Mutating a minibinder against Fnr

The binder covers a largely hydrophobic surface of Fnr, the bacterial fumarate/nitrate reduction transcriptional regulator. This surface is made of helices, neighbouring strands and loops, with charged residues around its rim.

Target sequence: AIHCQDCSISQLCIPFTLNESELDQLDQIIERKKPIQKGQELFKAGDELRSLYAIRSGTIKSYTITEQGDEQITAFHLAGDLVGFDAITGDQHPSFAQALETSMVCEIPYEILGDLSGKMPKLRQQIMRLMSNEIKGDQEMILLLSKKNAEERLAAFLYNLSTRFS

Starting binder sequence: DPARQIRTIQRMFEAFLPQFAENEDDARRIRDLFRRFMDTPSGDGDDVVTKLKRLSTEDLVAVLAALAAQ

A model of the two together, with the target as the first chain:
């Protein structure tokens, strides 16, 4: 198993500000799953909230399905992202998450994460920061889809990606 | 690994394309434009990811417009 301090997703922010003791506690609750293959779903709309998922490698798309059956992508998630925040409000996932390529994720049981964040202010702050980053990304997606012609959307898409790769 | 990053960009683009192209003709046009951008060498030999990091949104619009005009 890979420990958080040895993990390539150290830029995830959850382990970034944590001391050795806090990292050990987080390590004990994280479930390292087998690879998710292209096309497989991390979760589906309607699934009960059990866990959040940290992306170690690969690419996950988040989307909803309209009443007409059309897919509406809301976000792309890369290494360092935490996925599933939108399920917290209703204790159920309102969206789908699907791998676009073989992806490695860490499953983090939500109830236990909640308990730890109540005891570890730095962990709580990092979770809030990750939520805030997702809101910012969602707002950028809304602007891209609502305000741009196709060429401008391509430019905004490319620009956004440039800020996400080191 | 630049090659892996390029593949990631391509996968994301292909997944996202239906949401910003109005029809199949538009999709083909935008896919061609994307391909030409990704294949265009930098004058300095930089890979496409390095090139992207240097460009503002306005720069990208201008580059894409120039490619579309060819």
């Amino acid at each position: 198993a890979i420990h958080c301090q040895d993990c390539s997703i150290s830029q995830l922010c959850i382990p970034f500000t944590l001391n050795e003791s806090e990292l050990d506690q987080l390590d004990q609750i994280i479930e390292r799953k087998k690879p998710i293959q292209k096309g497989q779903e991390l979760f589906k709309a309607g699934d009960e909230l059990r866990s959040l998922y940290a992306i170690r490698s690969g690419t996950i798309k988040s989307y909803t399905i309209t009443e007409q059956g059309d897919e509406q992508i809301t976000a792309f998630h890369l290494a360092g992202d935490l996925v599933g925040f939108d399920a917290i409000t209703g204790d159920q996932h309102p969206s789908f998450a699907q791998a676009l390529e073989t992806s490695m994720v860490c499953e983090i049981p939500y109830e236990i994460l909640g308990d730890l964040s109540g005891k570890m202010p730095k962990l709580r702050q990092q979770i809030m920061r990750l939520m805030s980053n997702e809101i910012k990304g969602d707002q950028e997606m809304i602007l891209l889809l609502s305000k741009k012609n196709a060429e401008e959307r391509l430019a905004a898409f490319l620009y956004n990606l440039s800020t996400r790769f080191s | 690994d630049p090659a892996r990053q390029i593949r990631t960009i391509q996968r994301m683009f292909e997944a996202f394309l239906p949401q910003f192209a109005e029809n199949e003709d538009d999709a083909r046009r935008i896919r061609d434009l994307f391909r030409r951008f990704m294949d265009t060498p930098s004058g300095d030999g930089d890979d496409v990811v390095t090139k992207l990091k240097r460009l503002s949104t306005e720069d990208l619009v201008a580059v894409l417009a120039a490619l579309a005009a060819q």

The binder has 70 residues in four helices. Helix 1 stretches across the site from target F165 to target I73, while the other helices gather around the target segment from A150 to S166. Every structure and outcome here comes from computation, and none from experiment. All mutations are in the binder, and each design is built on the running best, initially the starting sequence.

The first design combines K53Q and L60I. K53 in helix 3 lies against target F165 and S166 and hydrogen bonds to their backbone, while L60 in helix 4 rests on target A155, L158 and Y159. Swap in this pair and the binder is predicted to bind much like the running best, so neither is kept. Q53 retains the bond to F165, and I60 meets the same partners as leucine, probably because it is similar in size and just as hydrophobic.

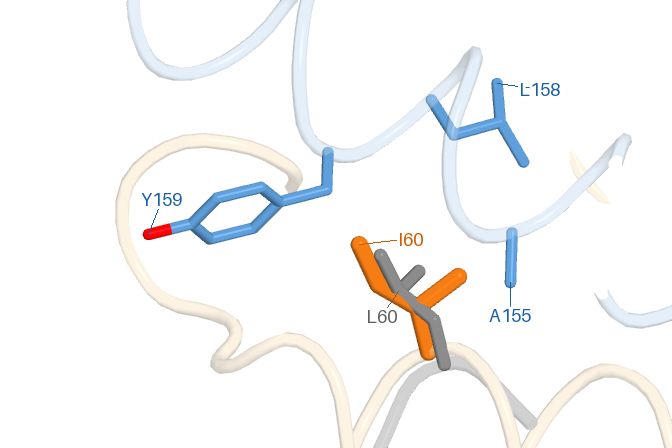
L60I beside target A155, L158 and Y159, with the old side chain in gray, the new one in orange and target residues in blue. These views use one predicted model apiece and draw its polar contacts as dashes; the text follows the consensus of the predictions, so the two can differ.

R29L and F37L both fall in helix 2, where R29 forms a salt bridge with target E151 and F37 leans on target L158. Predicted affinity decreases relative to the running best. L29 cannot pair with the glutamate, and L37 hardly reaches L158. Either loss could account for the drop.

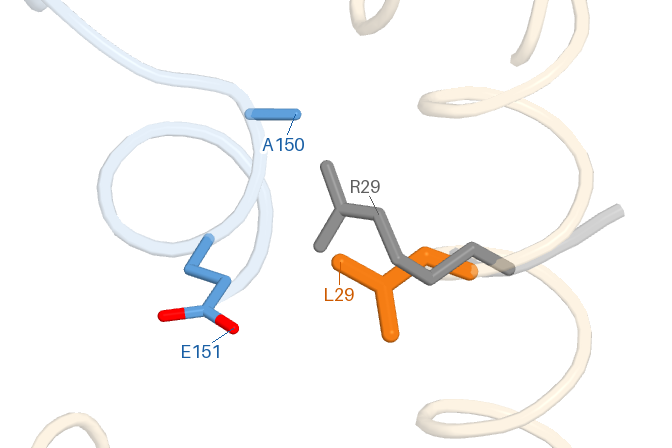
R29L with target A150 and E151.

Next come F34W and S56D. F34 in helix 2 covers target L154 and L158, and the loop residue S56 only grazes target Y159. Carrying both, the modelled complex appears less stable than the running best. W34 adds target F157 to its partners and D56 stays peripheral, so the contacts do not explain the decline.

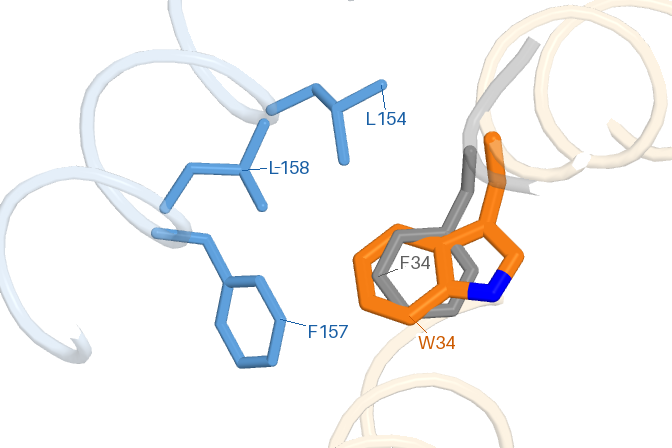
F34W with target L154, F157 and L158.

Q19Y is paired with L55R. Q19 in helix 1 sits against target Q72 and I73, with hydrogen bonds to the I73 backbone and, through its own backbone, to target R153. L55, in a loop, brushes target Y159. With these swapped in, the binder is expected to be weaker. Y19 preserves the glutamine's contacts and extends to target L145, while R55 remains marginal. Binder K53 loses its bond to target S166, but that also happens in the level first design, so the cause is unclear.

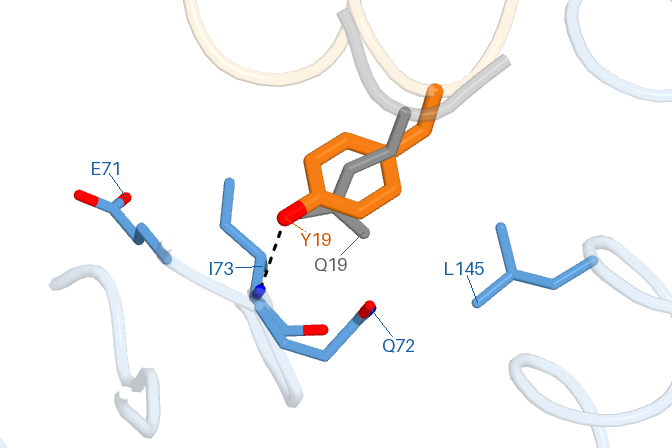
Q19Y with target E71, Q72, I73 and L145.

F13L accompanies L55F. F13 in helix 1 contacts target L154 and F157, and L55 is at the fringe near target Y159. Computed affinity is about maintained, and the running best stays. L13 reaches both hydrophobic partners, suggesting that a ring is dispensable here, and F55 makes little more contact than leucine.

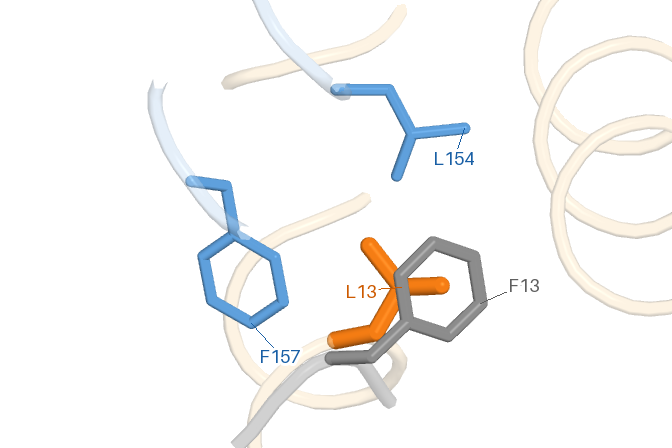
F13L with target L154 and F157.

L55F is then tried with F34L, which replaces the ring lying over target L154 and L158. The predicted complex appears about as stable as the running best, and neither mutation is kept. L34 still touches both leucines and F55 stays at the edge. A medium-sized hydrophobic side chain seems sufficient at position 34.

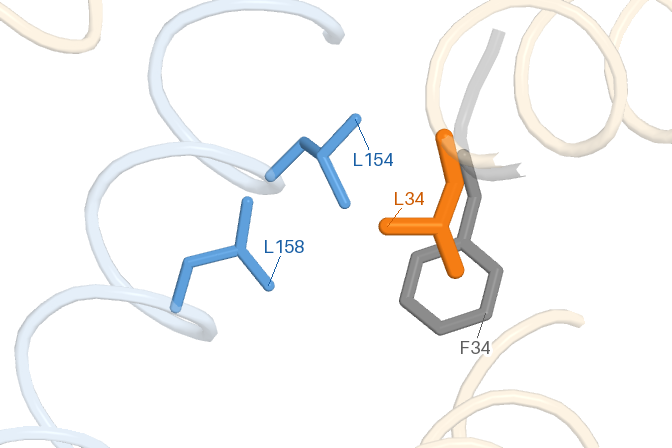
F34L with target L154 and L158.

I9V shortens a helix 1 residue that meets target L161 and F165, and L64Q replaces a helix 4 residue that meets target L154 and A155. Together they give a binder predicted to be weaker. V9 holds both partners, but Q64 leaves L154 and scarcely touches A155, and binder R11 loses its salt bridge to target E101. A polar amide is plausibly a poor match for this hydrophobic spot, though its effect is not isolated.

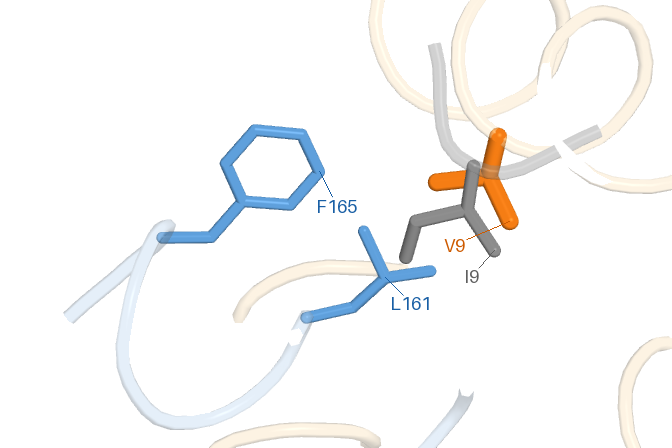
I9V with target L161 and F165.

Q5E and A69R change opposite ends of the chain. Q5 in helix 1 lies against target F165, and A69 in helix 4 has no lasting contact with the target. Predicted affinity increases, and this design becomes the running best. E5 still lies against F165, R69 remains unengaged, and binder L64 picks up target E151. These contacts offer little explanation. One possibility is that a negative charge near the start of a helix and a positive one near the end of another steady the binder itself.

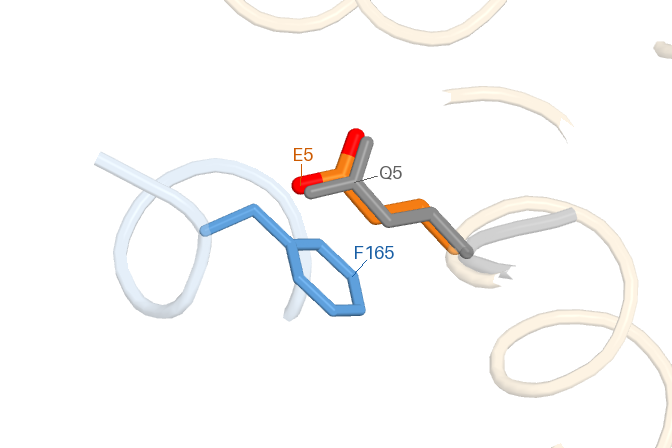
Q5E with target F165.

F16P and F20L both alter helix 1. F16 nestles among target I73, F76, M141, L144 and F157, while F20 now hydrogen bonds through its backbone to target R153. The complex is predicted to be far less stable than the running best. The binder cannot be placed reliably, so there are no new contacts to read. Proline is the likely culprit, since it both removes a well-buried ring and interrupts the hydrogen bonding of a helix.

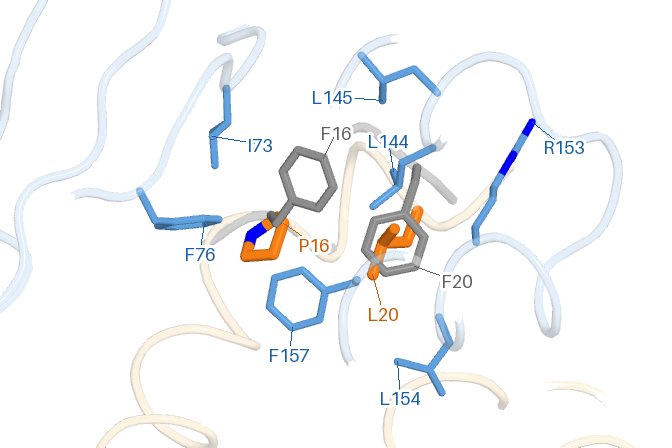
F16P and F20L with target I73, F76, L144, L145, R153, L154 and F157.

E5L revisits the residue beside target F165, and F37Y adds a hydroxyl to the ring on target L158. Swap these in and the binder ends up much weaker in the prediction. Both new residues keep their partners, but binder T8 and A15 lose touch with target F165 and L100, respectively. The hydroxyl may be awkward in hydrophobic surroundings, or the charge of E5 may be missed.

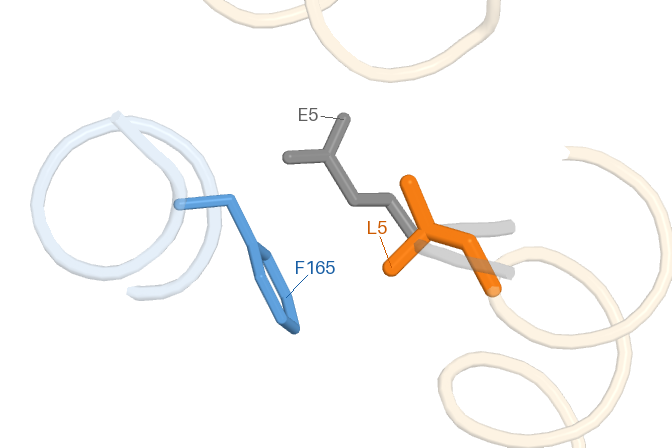
E5L with target F165.

L52Q comes with V61R. L52 in helix 3 contacts target L158, and V61 in helix 4 contacts target E152. Modelled affinity falls below that of the running best. Q52 stays on L158, bonds to its backbone and reaches target S162. R61 only skims target E152 and A155, forming no salt bridge. The new hydrogen bond may not repay the cost of burying a polar group in place of leucine.

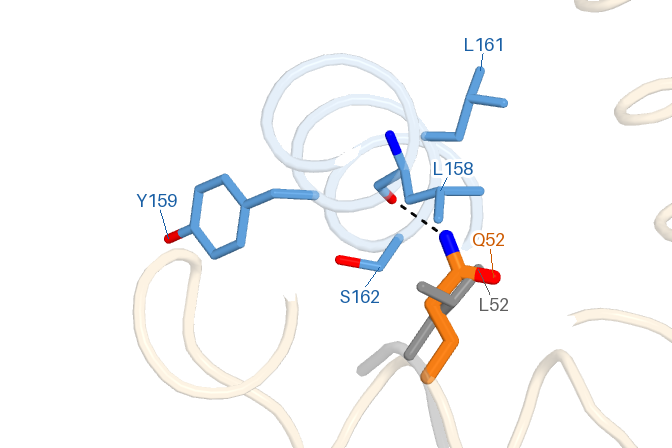
L52Q with target L158, Y159, L161 and S162.

F20A removes the ring from the residue whose backbone bonds to target R153, and L60F enlarges the one resting on target A155, L158 and Y159. With both, the computed complex appears less stable. A20 keeps the bond and lies against R153, but F60 holds no consistent contact, and the salt bridge from binder R11 to target E101 disappears. Phenylalanine may fit poorly where leucine and isoleucine sit comfortably.

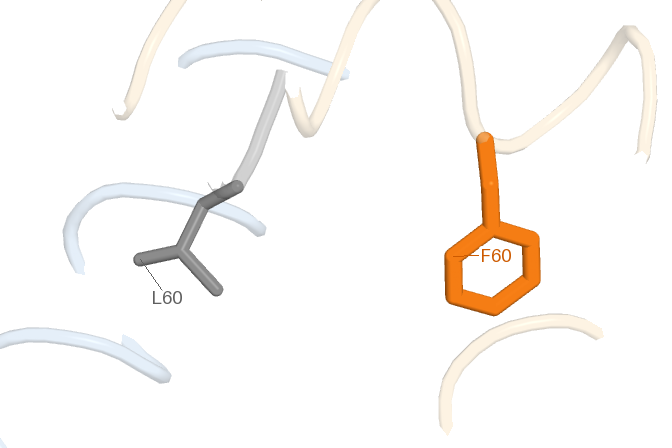
L60F, with the old binder laid onto the new pose and no target residue near enough to draw.

A21F changes a loop residue that stays clear of the target, and F37V shrinks the side chain on target L158. The resulting binder is predicted to be much weaker. F21 gains target A150, but V37 all but loses L158 and binder L33 comes away from target L154. Valine is probably too short to fill the space left by the ring.

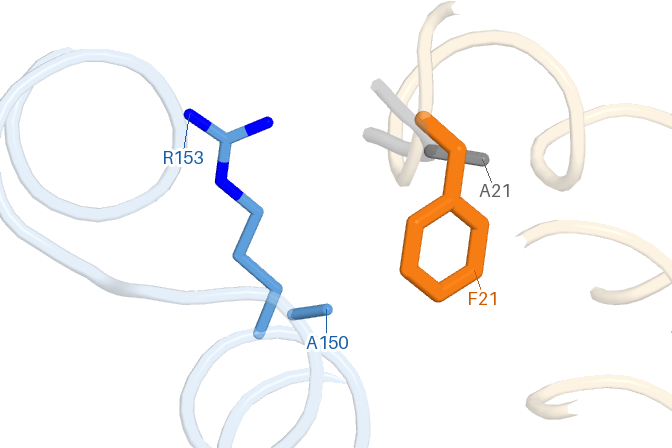
A21F with target A150 and R153.

F37Y returns with L64H. F37 contacts target L158, and L64 spans target E151, L154 and A155. Expected affinity decreases sharply. Y37 remains on L158, H64 retains only E151, and binder K53 lets go of target F165. Both mutations bring polar groups to hydrophobic positions, which may be the problem. Tyrosine at 37 has now accompanied a large drop with two different partner mutations.

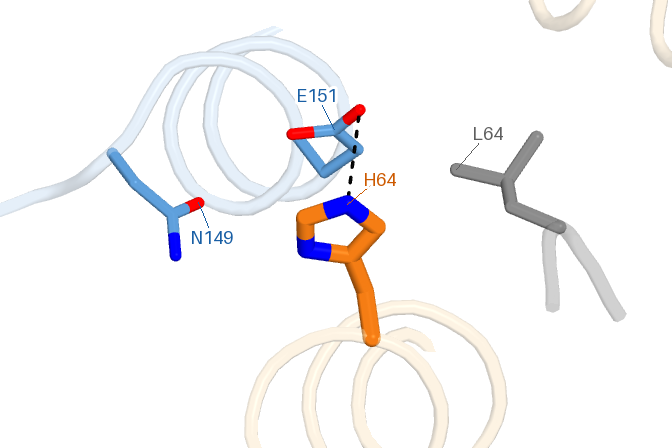
L64H with target N149 and E151, the old binder laid onto the new pose.

R4L is combined with F37M. R4 in helix 1 just grazes target S57, G58 and E101, while F37 sits on target L158. Carrying this pair, the complex is predicted to be less stable. L4 has no persistent contact, and M37 makes only a glancing one with L158. As with leucine and valine, hydrophobicity alone seems unable to replace the shape of phenylalanine.

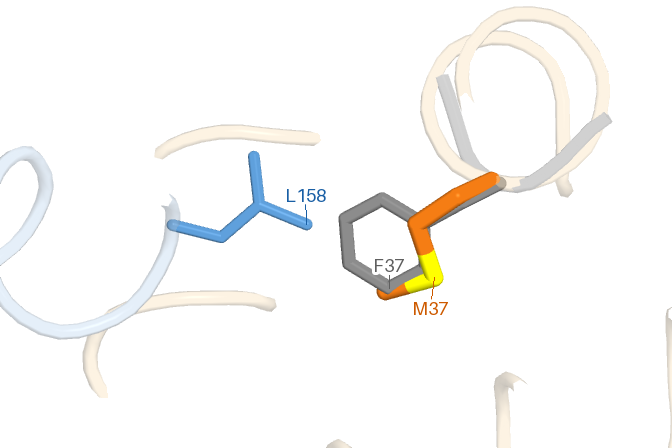
F37M with target L158.

L52E puts a charge on the residue touching target L158, and L55F again alters the loop near target Y159. Swap them in and the modelled binder is weaker. E52 abandons L158 and merely brushes target S162, while F55 stays peripheral. Since L55F appeared in two level designs, suspicion falls on the carboxylate, which is costly to bury against a leucine.

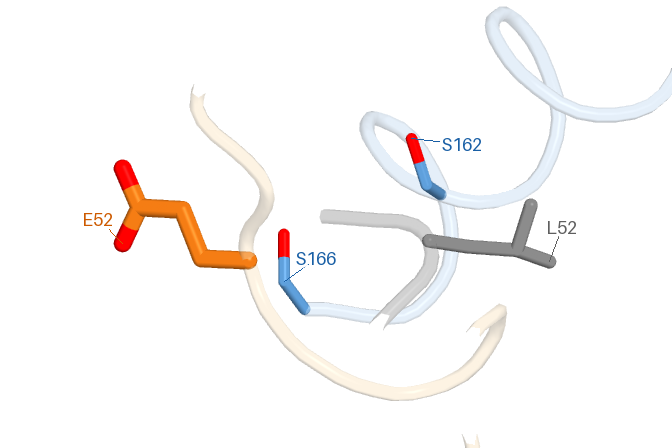
L52E with target S162 and S166.

Q19N shortens the residue that lies along target Q72 and I73 and bonds to the I73 backbone. It is paired with L60F, at the position facing target A155, L158 and Y159. Predicted affinity decreases greatly. N19 adds a backbone bond to target E71, and this time F60 keeps the leucine's partners. However, binder K53 loses target F165 and binder V61 loses target E152. The larger ring may be displacing its neighbours, though N19 could contribute.

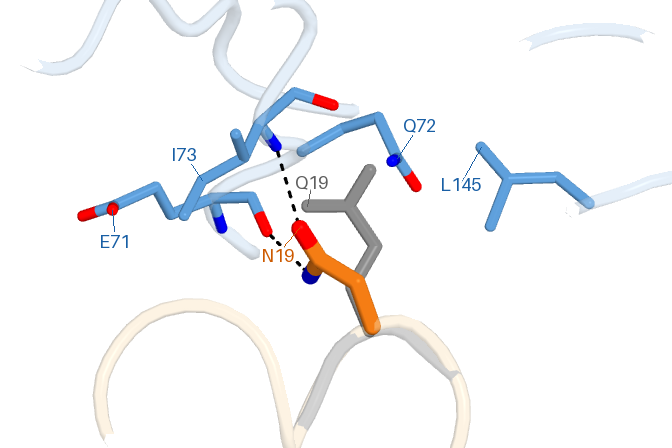
Q19N with target E71, Q72, I73 and L145.

M12A is tried with T57E. M12 in helix 1 reaches among target T59, F76, L78, F157 and L161, whereas T57 in helix 4 only skims target A155 and Y159. The computed complex appears more stable, and this design becomes the running best. A12 keeps just F76 and F157, while E57 forms a salt bridge with target K148 and lies against target A156 and Y159. The new charge pair is an attractive explanation, but alanine might also let helix 1 settle more easily.

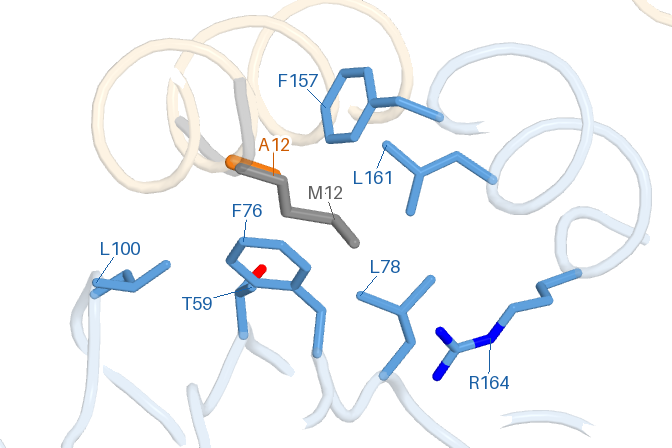
M12A with target T59, F76, L78, L100, F157, L161 and R164.

R4E is combined with F20L. R4 brushes target S57 and G58, and F20 now rests on target R153 and L154. With these swapped in, the binder is predicted to be stronger, and both are kept. L20 holds the same partners, while E4 sits near the like charge of target E101, so the contacts do not explain the gain. Glutamate may favor the start of helix 1. The tolerance of L20 here also points to proline as the trouble in the earlier F16P design.

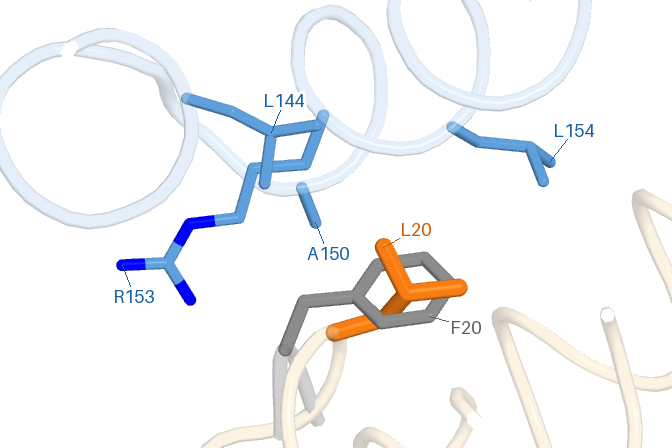
F20L with target L144, A150, R153 and L154.

This design is the overall best, carrying R4E, Q5E, M12A, F20L, T57E and A69R. Its interface is modelled with confidence, and it is predicted to bind far better than the starting design.

Final binder sequence: DPAEEIRTIQRAFEAFLPQLAENEDDARRIRDLFRRFMDTPSGDGDDVVTKLKRLSEEDLVAVLAALARQ

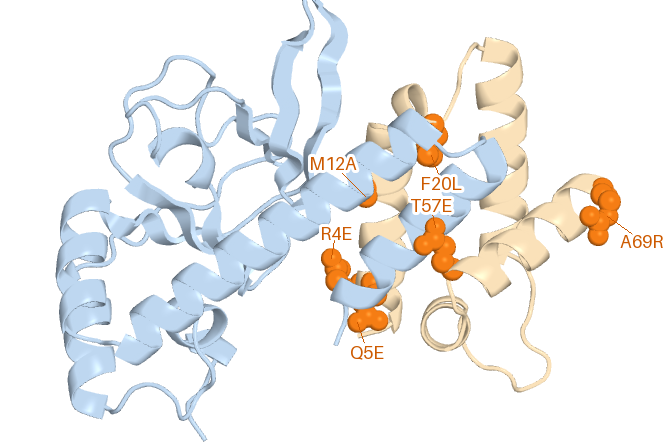
The whole final complex, with the target in pale blue, the binder in pale orange and side chains that differ from the start as orange spheres.

For this target, the predictions favor a hydrophobic centre with closely fitting side chains. Binder F16 occupies the pocket around target F76, L144 and F157, and I9 covers target L161 and F165. Around target L154, A155 and L158, the preferred set is phenylalanine at binder position 37, leucine at 52 and 64, and leucine or isoleucine at 60. Binder positions 13, 20 and 34 accept leucine as well as phenylalanine, and 12 can be as small as alanine.

At the rim, the favored design pairs binder R11 with target E101, R29 with target E151 and E57 with target K148, and keeps Q19 bonded to the backbone of target I73. It also has glutamates at binder positions 4 and 5 and arginine at 69, for reasons the contacts leave open.

The predictions argue against proline within helix 1, polar or charged side chains at 52 and 64, phenylalanine at 60, and every replacement tried for F37. Because mutations came in pairs, these preferences are inferences, firmest where several designs agree. Added contacts alone, as with W34, Y19 and F21, are no assurance of better predicted binding.